Q: How can a small helical binder grip a patch of mostly hydrophobic side chains with charged residues along its edge?

A: That is the problem posed by this site on a bacterial DUF2505 domain-containing protein, where helices and loops present both kinds of chemistry. All structures and binding outcomes here are computed, not measured.

Q: These are the starting sequences.

Target: MKEVKFDHIFECGIDTYWDKVFFDEAFNHKLFHELLQFSEWKDTVTKTTDEVIERTVVVRPPVGDVPAAVRKVLGDNFGYQEHGRFDRKTKRYHVDVEPNVVKDKTHIHGDIWLERIDDKRSRRLAVFSLEVKIMVVGKLIEDAIAKDMTRSFERGATFTNEWIRDKGIV

Binder, 77 residues: SKEERDLKNFKKGIFFAKKLMKKARKGEITKDEEIELKAIVAYAYTIAKKNPNHPEIQKLKKDLSELVKEHDKRFPN

Backbone model:
């Protein structure tokens, strides 16, 4: 099992991030399709109440340079679904990942939340747990996922602040 | 050391590849387990390539090659 953590400063308040950025269709399109070059990224909101937003995301990321063993697991049609739940009271987003291969041996989940810095800035925190129970090669796959996730979060954080500034989001 | 880790992982790879092939011979291997077998074999060959002068790894690579030949007969793609 591998744990990865992220900590980035965003140039908006907590409620602004969740209300105007995270779920915004144009933001997510630019981030995932244009910056990160996913061949598929499509969310479907499955529940919206005063207490929760739930969504399913269908994802096909680019498969870059990975060890041969990892590529054998991923195959030619690698993809996954995210099952996300945003709690409106705690302002915490939980995600469970369901890959289209070896799903009974894969346990990937995480949480994203923000902490206030001041009126104009917040700290976006994330923690993910990665467990791939494939004999011999599970650690290689966990390491490959962690590396790709780290690249995506770092690039995504930079883009998010550019988006906030360019759109005049307050 | 790196060589000690490589030998350990190579031996593990051969052990679990044999275990999965035993399931295949019984008709009990799942699709996910077939993927695991392919991944373990690919990983083991990578270790052997990185250690061309390691006599124990190169000897065991022959055993792995025999398992792969049987696998390819059973699961032609």
């Amino acid at each position: 099992m591998k744990e990865v953590k992220f900590d980035h400063i965003f140039e908006c308040g907590i409620d602004t991030y969740w209300d105007k950025v995270f779920f915004d269709e144009a933001f997510n399109h630019k981030l995932f399709h244009e910056l990160l070059q996913f061949s598929e990224w499509k969310d479907t909101v499955t529940k919206t109440t005063d207490e929760v937003i739930e969504r399913t995301v269908v994802v096909r990321p680019p498969v870059g340079d990975v060890p041969a063993a990892v590529r054998k697991v991923l195959g030619d049609n690698f993809g996954y679904q995210e099952h996300g739940r945003f709690d409106r009271k705690t302002k915490r987003y939980h995600v469970d990942v369901e890959p289209n291969v070896v799903k009974d041996k894969t346990h990937i989940h995480g949480d994203i939340w923000l902490e206030r810095i001041d009126d104009k800035r917040s700290r976006r925190l994330a923690v993910f747990s990665l467990e791939v129970k494939i004999m011999v090669v599970g650690k290689l796959i966990e390491d490959a996922i962690a590396k790709d996730m780290t690249r995506s979060f770092e690039r995504g954080a930079t883009f998010t602040n550019e988006w906030i500034r360019d759109k005049g989001i307050v | 050391s790196k060589e000690e880790r490589d030998l350990k992982n190579f031996k593990k790879g051969i052990f679990f590849a044999k275990k999965l092939m035993k399931k295949a011979r019984k008709g009990e291997i799942t699709k996910d387990e077939e993927i695991e077998l392919k991944a373990i074999v690919a990983y083991a060959y990578t270790i052997a390539k990185k250690n061309p002068n390691h006599p124990e790894i190169q000897k065991l690579k022959k055993d792995l090659s025999e398992l792969v030949k049987e696998h390819d007969k059973r699961f032609p793609n």

What does p.Phe16Leu do in the binder's first helix?

A: Computed binding goes down relative to the reference, the best design so far. The binder's Phe16 rests against the target's Met135 and Val136. With leucine no reliable complex is predicted, perhaps because it covers less of that hydrophobic loop.

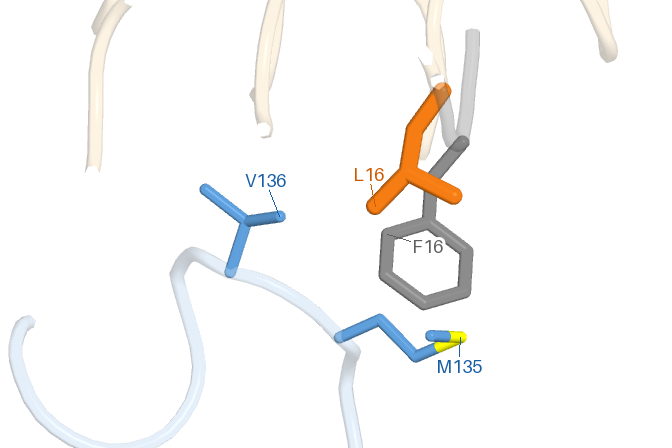
p.Phe16Leu near Met135 and Val136, with the old side chain gray, the new one orange and target residues blue. Throughout, dashed lines are the polar contacts of just the one model drawn; the description keeps to bonds found in a majority of the models.

Q: And p.Asp32Gln, p.Glu36Lys and p.Ala42Lys, in the second helix?

A: Predicted binding is greatly reduced. Originally, Asp32 touches target Val102, Ala42 meets target Ala68, and Glu36 contacts target Ile134 while forming a salt bridge with Lys105. The new placement is uncertain. Trading two acids for a neutral and a basic residue may invite repulsion from Lys105.

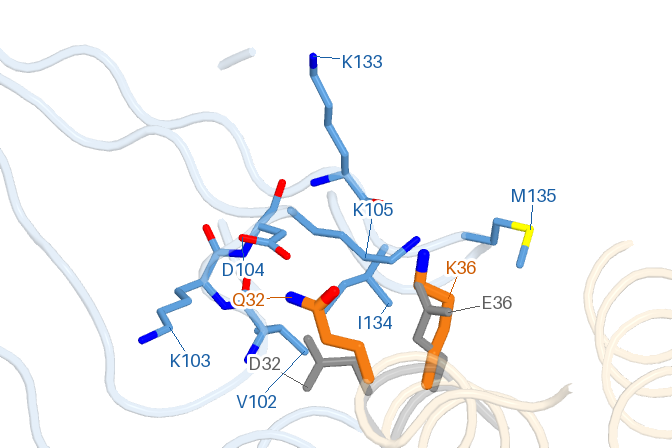
p.Glu36Lys and p.Asp32Gln, overlaid on the reference pose, near target Val102, Lys105 and Ile134.

Q: What about p.Glu36Met?

A: It is predicted to be harmful. Methionine still reaches target Ile134 but gives up Lys105, salt bridge included, and binder Ala42 loses touch with target Ala68.

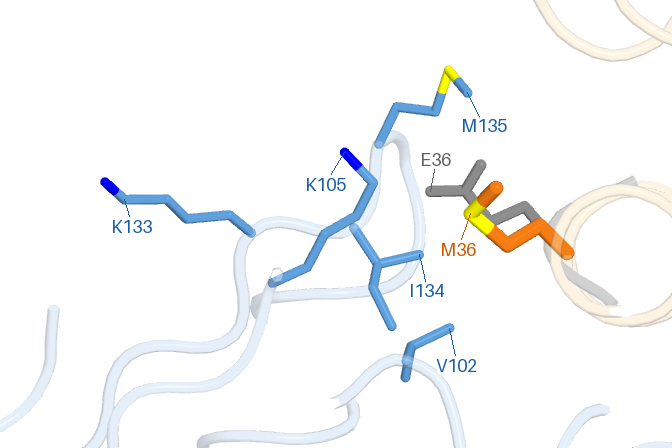
p.Glu36Met beside target Lys105 and Ile134.

Q: How do p.Ile35Pro and p.Ala39Tyr fare?

A: They are computed to be very unfavorable. Ile35 normally lies against target Val73, and Ala39 against target Ala69, but this design has no dependable pose. Proline could distort the helix, and tyrosine could crowd the interface.

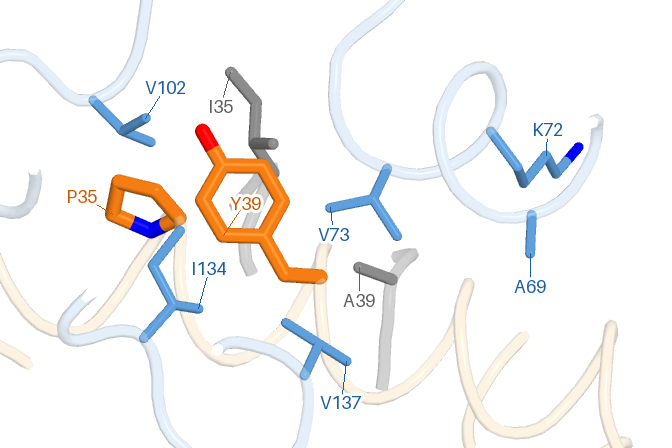
p.Ala39Tyr and p.Ile35Pro near target Ala69 and Val73.

Q: Next, p.Lys12Leu with p.Ala42Met?

A: The pair is predicted to impair binding. In the reference, Lys12 grazes target Val136 and Ala42 sits against target Ala68. The new contacts are unresolved, so either mutation could be responsible.

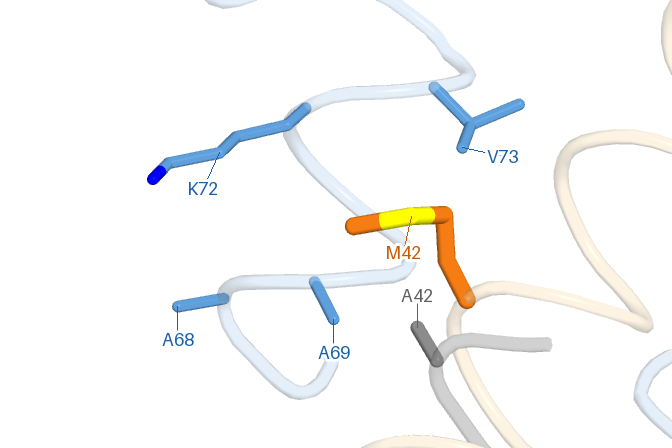
p.Ala42Met near target Ala68 and Ala69.

Q: What happens with p.Ala39Gln?

A: Computed binding goes down sharply, and the binder's position becomes uncertain. Alanine's methyl group meets target Ala69 in hydrophobic surroundings that probably leave little room for a longer, polar side chain.

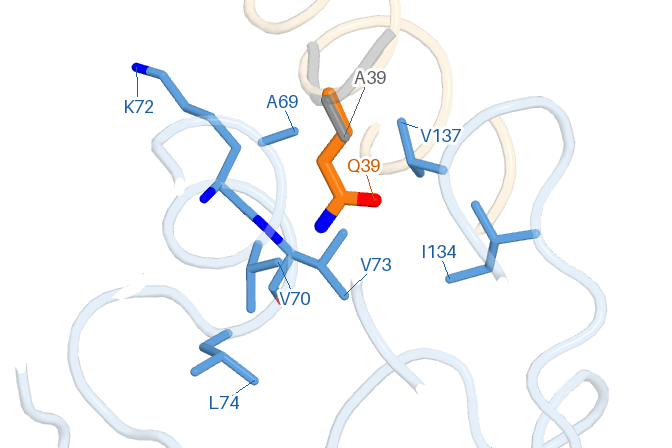
p.Ala39Gln, overlaid on the reference pose, near target Ala69, Val73 and Val137.

Q: And p.Gly13Arg, p.Ile40Arg and p.Tyr43Val?

A: Together they are predicted to be very harmful. Gly13 skims target Val136, Ile40 presses against it, and Tyr43 spans Val136, Val137 and Leu140. No trustworthy pose remains. Adding two charges beside this hydrophobic patch while removing a ring is a plausible cause.

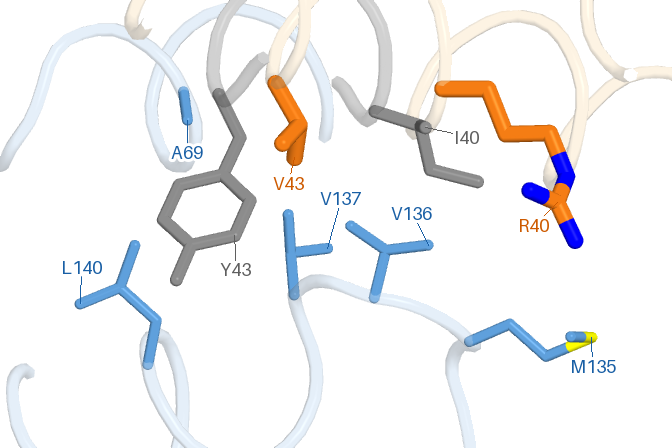
p.Tyr43Val and p.Ile40Arg near target Val136, Val137 and Leu140.

Q: What does p.Glu36Val do?

A: Predicted binding is improved, and this becomes the reference. Like methionine, valine keeps target Ile134 and loses the Lys105 salt bridge, so that bridge is dispensable. A compact, branched side chain may fit Ile134 better than a long, flexible one.

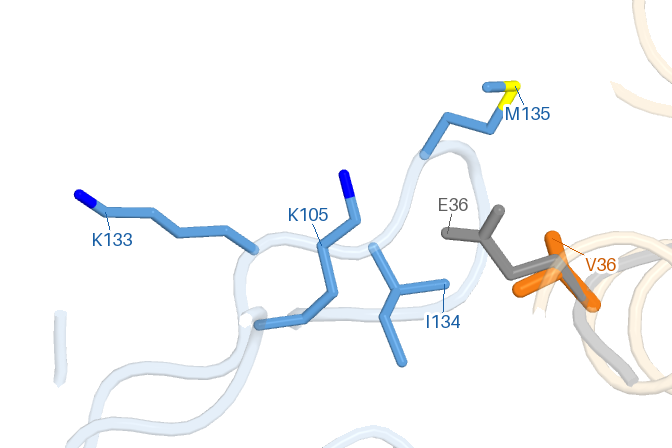
p.Glu36Val beside target Lys105 and Ile134.

Q: Then p.Asp32Glu, p.Val36Ile and p.Thr46Asp?

A: Computed binding goes up, and all three are carried forward. The longer Glu32 keeps target Val102 and reaches Lys105 to form a salt bridge, though it remains near the like-charged Asp104. Ile36 touches Lys105 as well as Ile134. Position 46 has no consistent contact before or after. This design cannot apportion the credit.

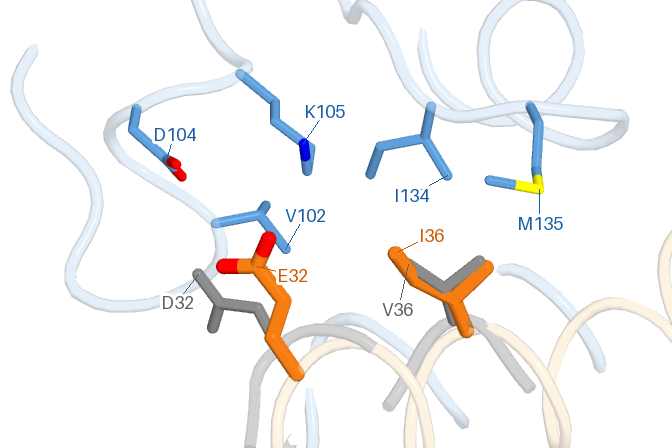
p.Asp32Glu and p.Val36Ile near target Val102, Asp104, Lys105 and Ile134.

Q: How about p.Glu32Gln with p.Ala39Lys?

A: They are predicted to impair binding severely, leaving the pose in doubt. Glutamine lacks the charge that pairs with target Lys105, while lysine puts bulk and charge where alanine meets target Ala69.

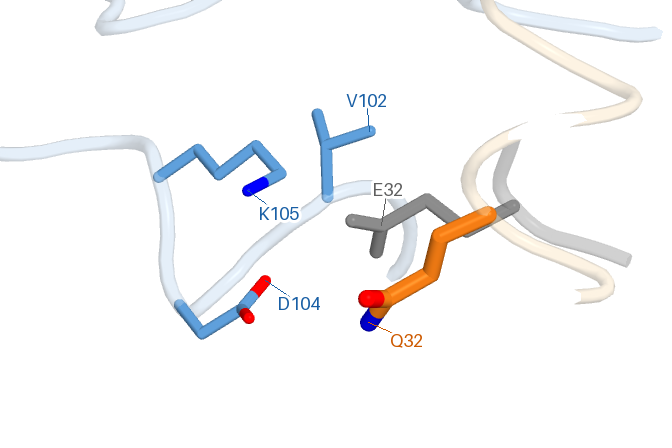
p.Glu32Gln, overlaid on the reference pose, near target Val102, Asp104 and Lys105.

Q: And p.Ile35Leu, p.Ala39Trp and p.Tyr43Trp?

A: Predicted binding is much reduced. The original residues touch target Val73, Ala69 and the Val136 region, respectively; their replacements cannot be placed reliably. All are hydrophobic, so shape is the likelier problem, perhaps especially tryptophan in alanine's place.

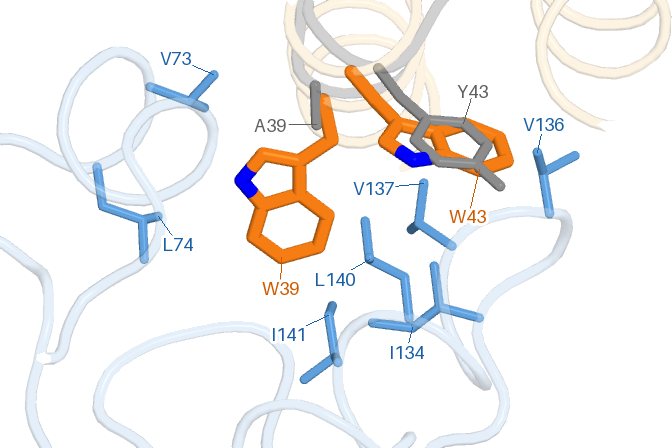
p.Ala39Trp and p.Tyr43Trp near target Val73, Val136, Val137 and Leu140.

Q: What about p.Lys12Phe?

A: It is computed to be highly unfavorable. Both side chains only brush target Val136, so the contacts do not explain the drop.

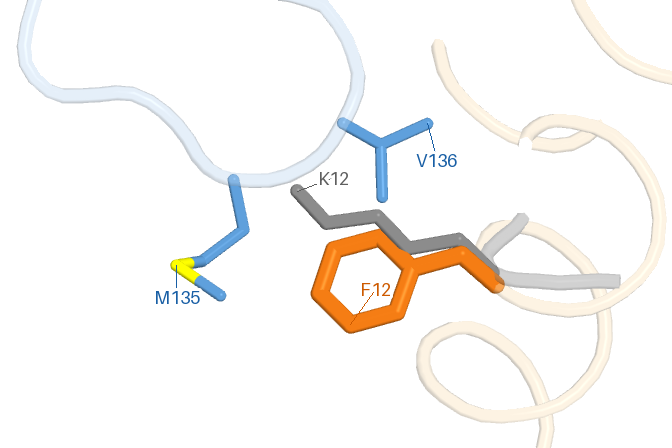
p.Lys12Phe near target Met135 and Val136.

Q: What comes of p.Ile40Tyr with p.Asp63Glu?

A: Computed binding goes up substantially, making this the reference. Ile40 lies against target Met135 and Val136. Tyr40 instead contacts Met135 and Val137 and hydrogen-bonds to the Met135 backbone, while binder Tyr43 lets go of Val137. Position 63, in the third helix, makes no lasting contact either way. Tyrosine, combining a hydrophobic ring with a hydroxyl, is the likelier contributor, though it is not tested alone.

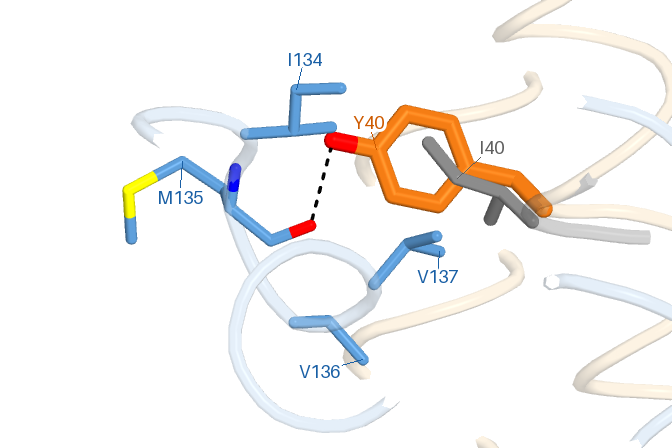
p.Ile40Tyr beside target Met135, Val136 and Val137.

Q: And p.Phe16Met, p.Glu32Phe and p.Ala39Lys?

A: The combination is predicted to be very harmful, with no settled pose. It removes the ring against target Met135 and Val136, the acid paired with Lys105, and the small residue now touching both Ala69 and Val137. Any of these could matter.

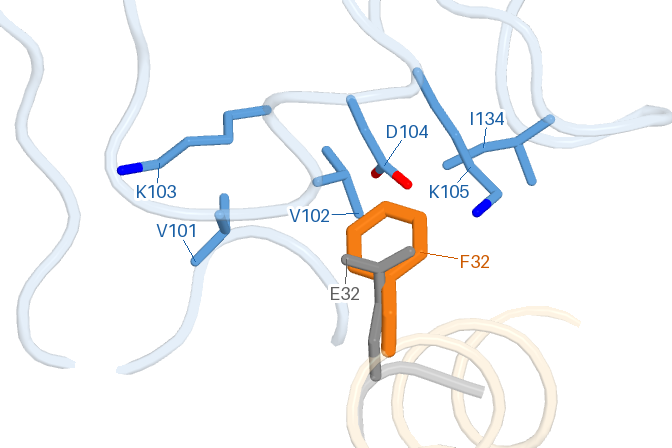
p.Glu32Phe, overlaid on the reference pose, near target Val102, Asp104 and Lys105.

Q: How do p.Phe16Ile, p.Glu32Met and p.Lys38Tyr do?

A: Computed binding goes down steeply. The same ring and acid disappear, along with Lys38, which only grazes target Lys72. The resulting complex is too uncertain to show new contacts.

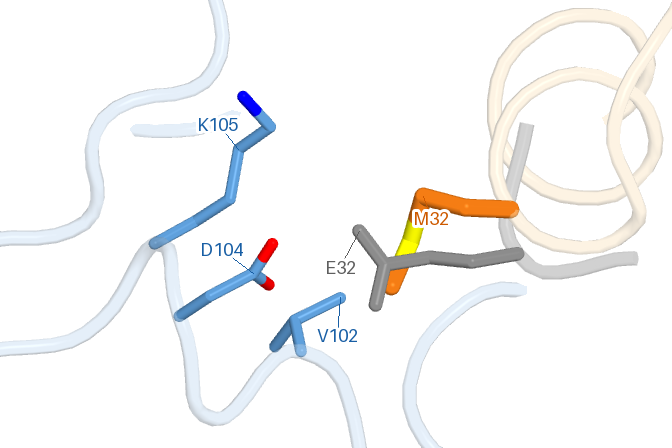
p.Glu32Met near target Val102, Asp104 and Lys105.

Q: What about p.Asp46Thr, restoring the starting residue?

A: Predicted binding is greatly reduced. Either residue makes only marginal contact with target Ala68, so aspartate matters here for a reason the contacts do not reveal.

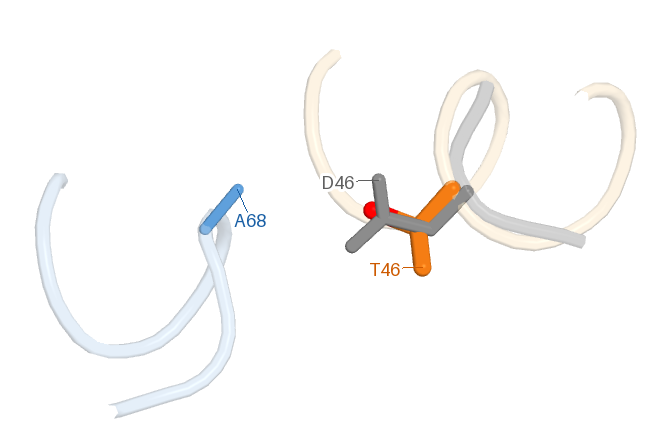
p.Asp46Thr near target Ala68.

Q: And p.Lys12Arg, p.Glu32Lys and p.Lys38Phe?

A: They are computed to be strongly unfavorable. Arg12 keeps target Val136, and Phe38, like lysine, just brushes target Lys72. Lys32, however, loses Val102 and the Lys105 salt bridge. Binder Ile36 also loses Lys105, while Tyr40 gains Val136. The charge reversal is the main suspect, though it is not isolated.

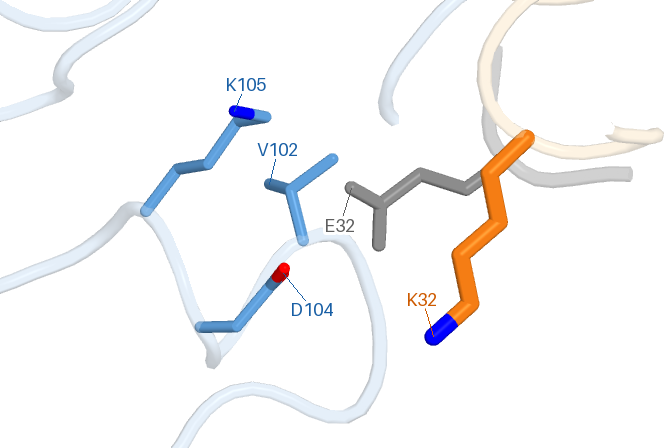
p.Glu32Lys near target Val102, Asp104 and Lys105.

Q: What does p.Phe16Val do?

A: It is predicted to impair binding greatly. Valine loses target Val136 and scarcely reaches Met135. Binder Tyr40 picks up Ile134, but Ala39 loses Val137. As with leucine, a smaller side chain seems unable to replace the ring.

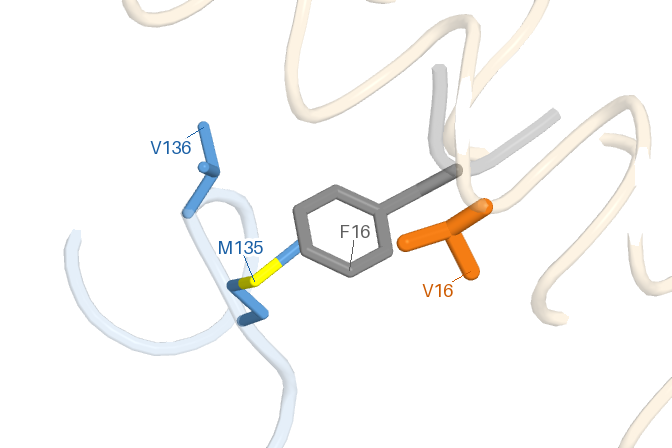
p.Phe16Val near target Met135 and Val136.

Q: Which design is best overall?

A: The one carrying p.Asp32Glu, p.Glu36Ile, p.Ile40Tyr, p.Thr46Asp and p.Asp63Glu. Its predicted binding is much improved over the start, and its interface is modelled with confidence.

Final binder: SKEERDLKNFKKGIFFAKKLMKKARKGEITKEEEIILKAYVAYAYDIAKKNPNHPEIQKLKKELSELVKEHDKRFPN

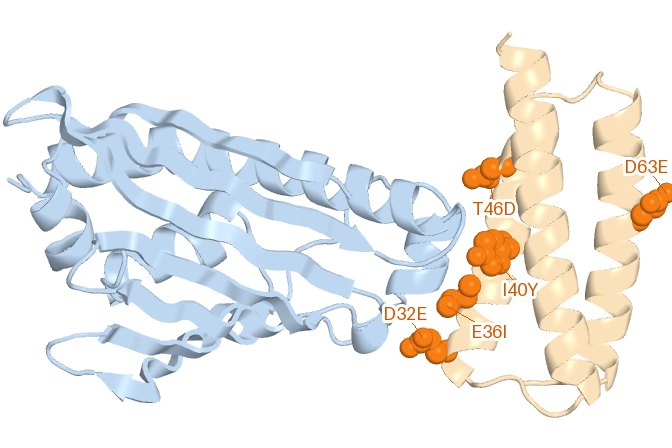
The final complex, with the target pale blue, the binder pale orange and side chains that differ from the start as orange spheres.

Q: So what does this target want from a binder?

A: The predictions favor aromatic residues around the target's Met135 and Val136: Phe16, Tyr40 with its backbone hydrogen bond, and Tyr43 reaching Leu140. They favor a branched hydrophobic residue at binder position 36 against Ile134, glutamate at 32 beside Lys105, and alanine at 39 against Ala69 and Val137. Ile35 and Ala42 complete the interface at target Val73 and Ala68, although they, like Glu32, Tyr40 and Tyr43, are judged only through combined mutations. Lys12 and Asp46 are worth keeping despite their modest contacts. The changes to avoid are shrinking position 16, enlarging position 39, methionine at 36 and, less certainly, positive charge facing Lys105 or the hydrophobic patch.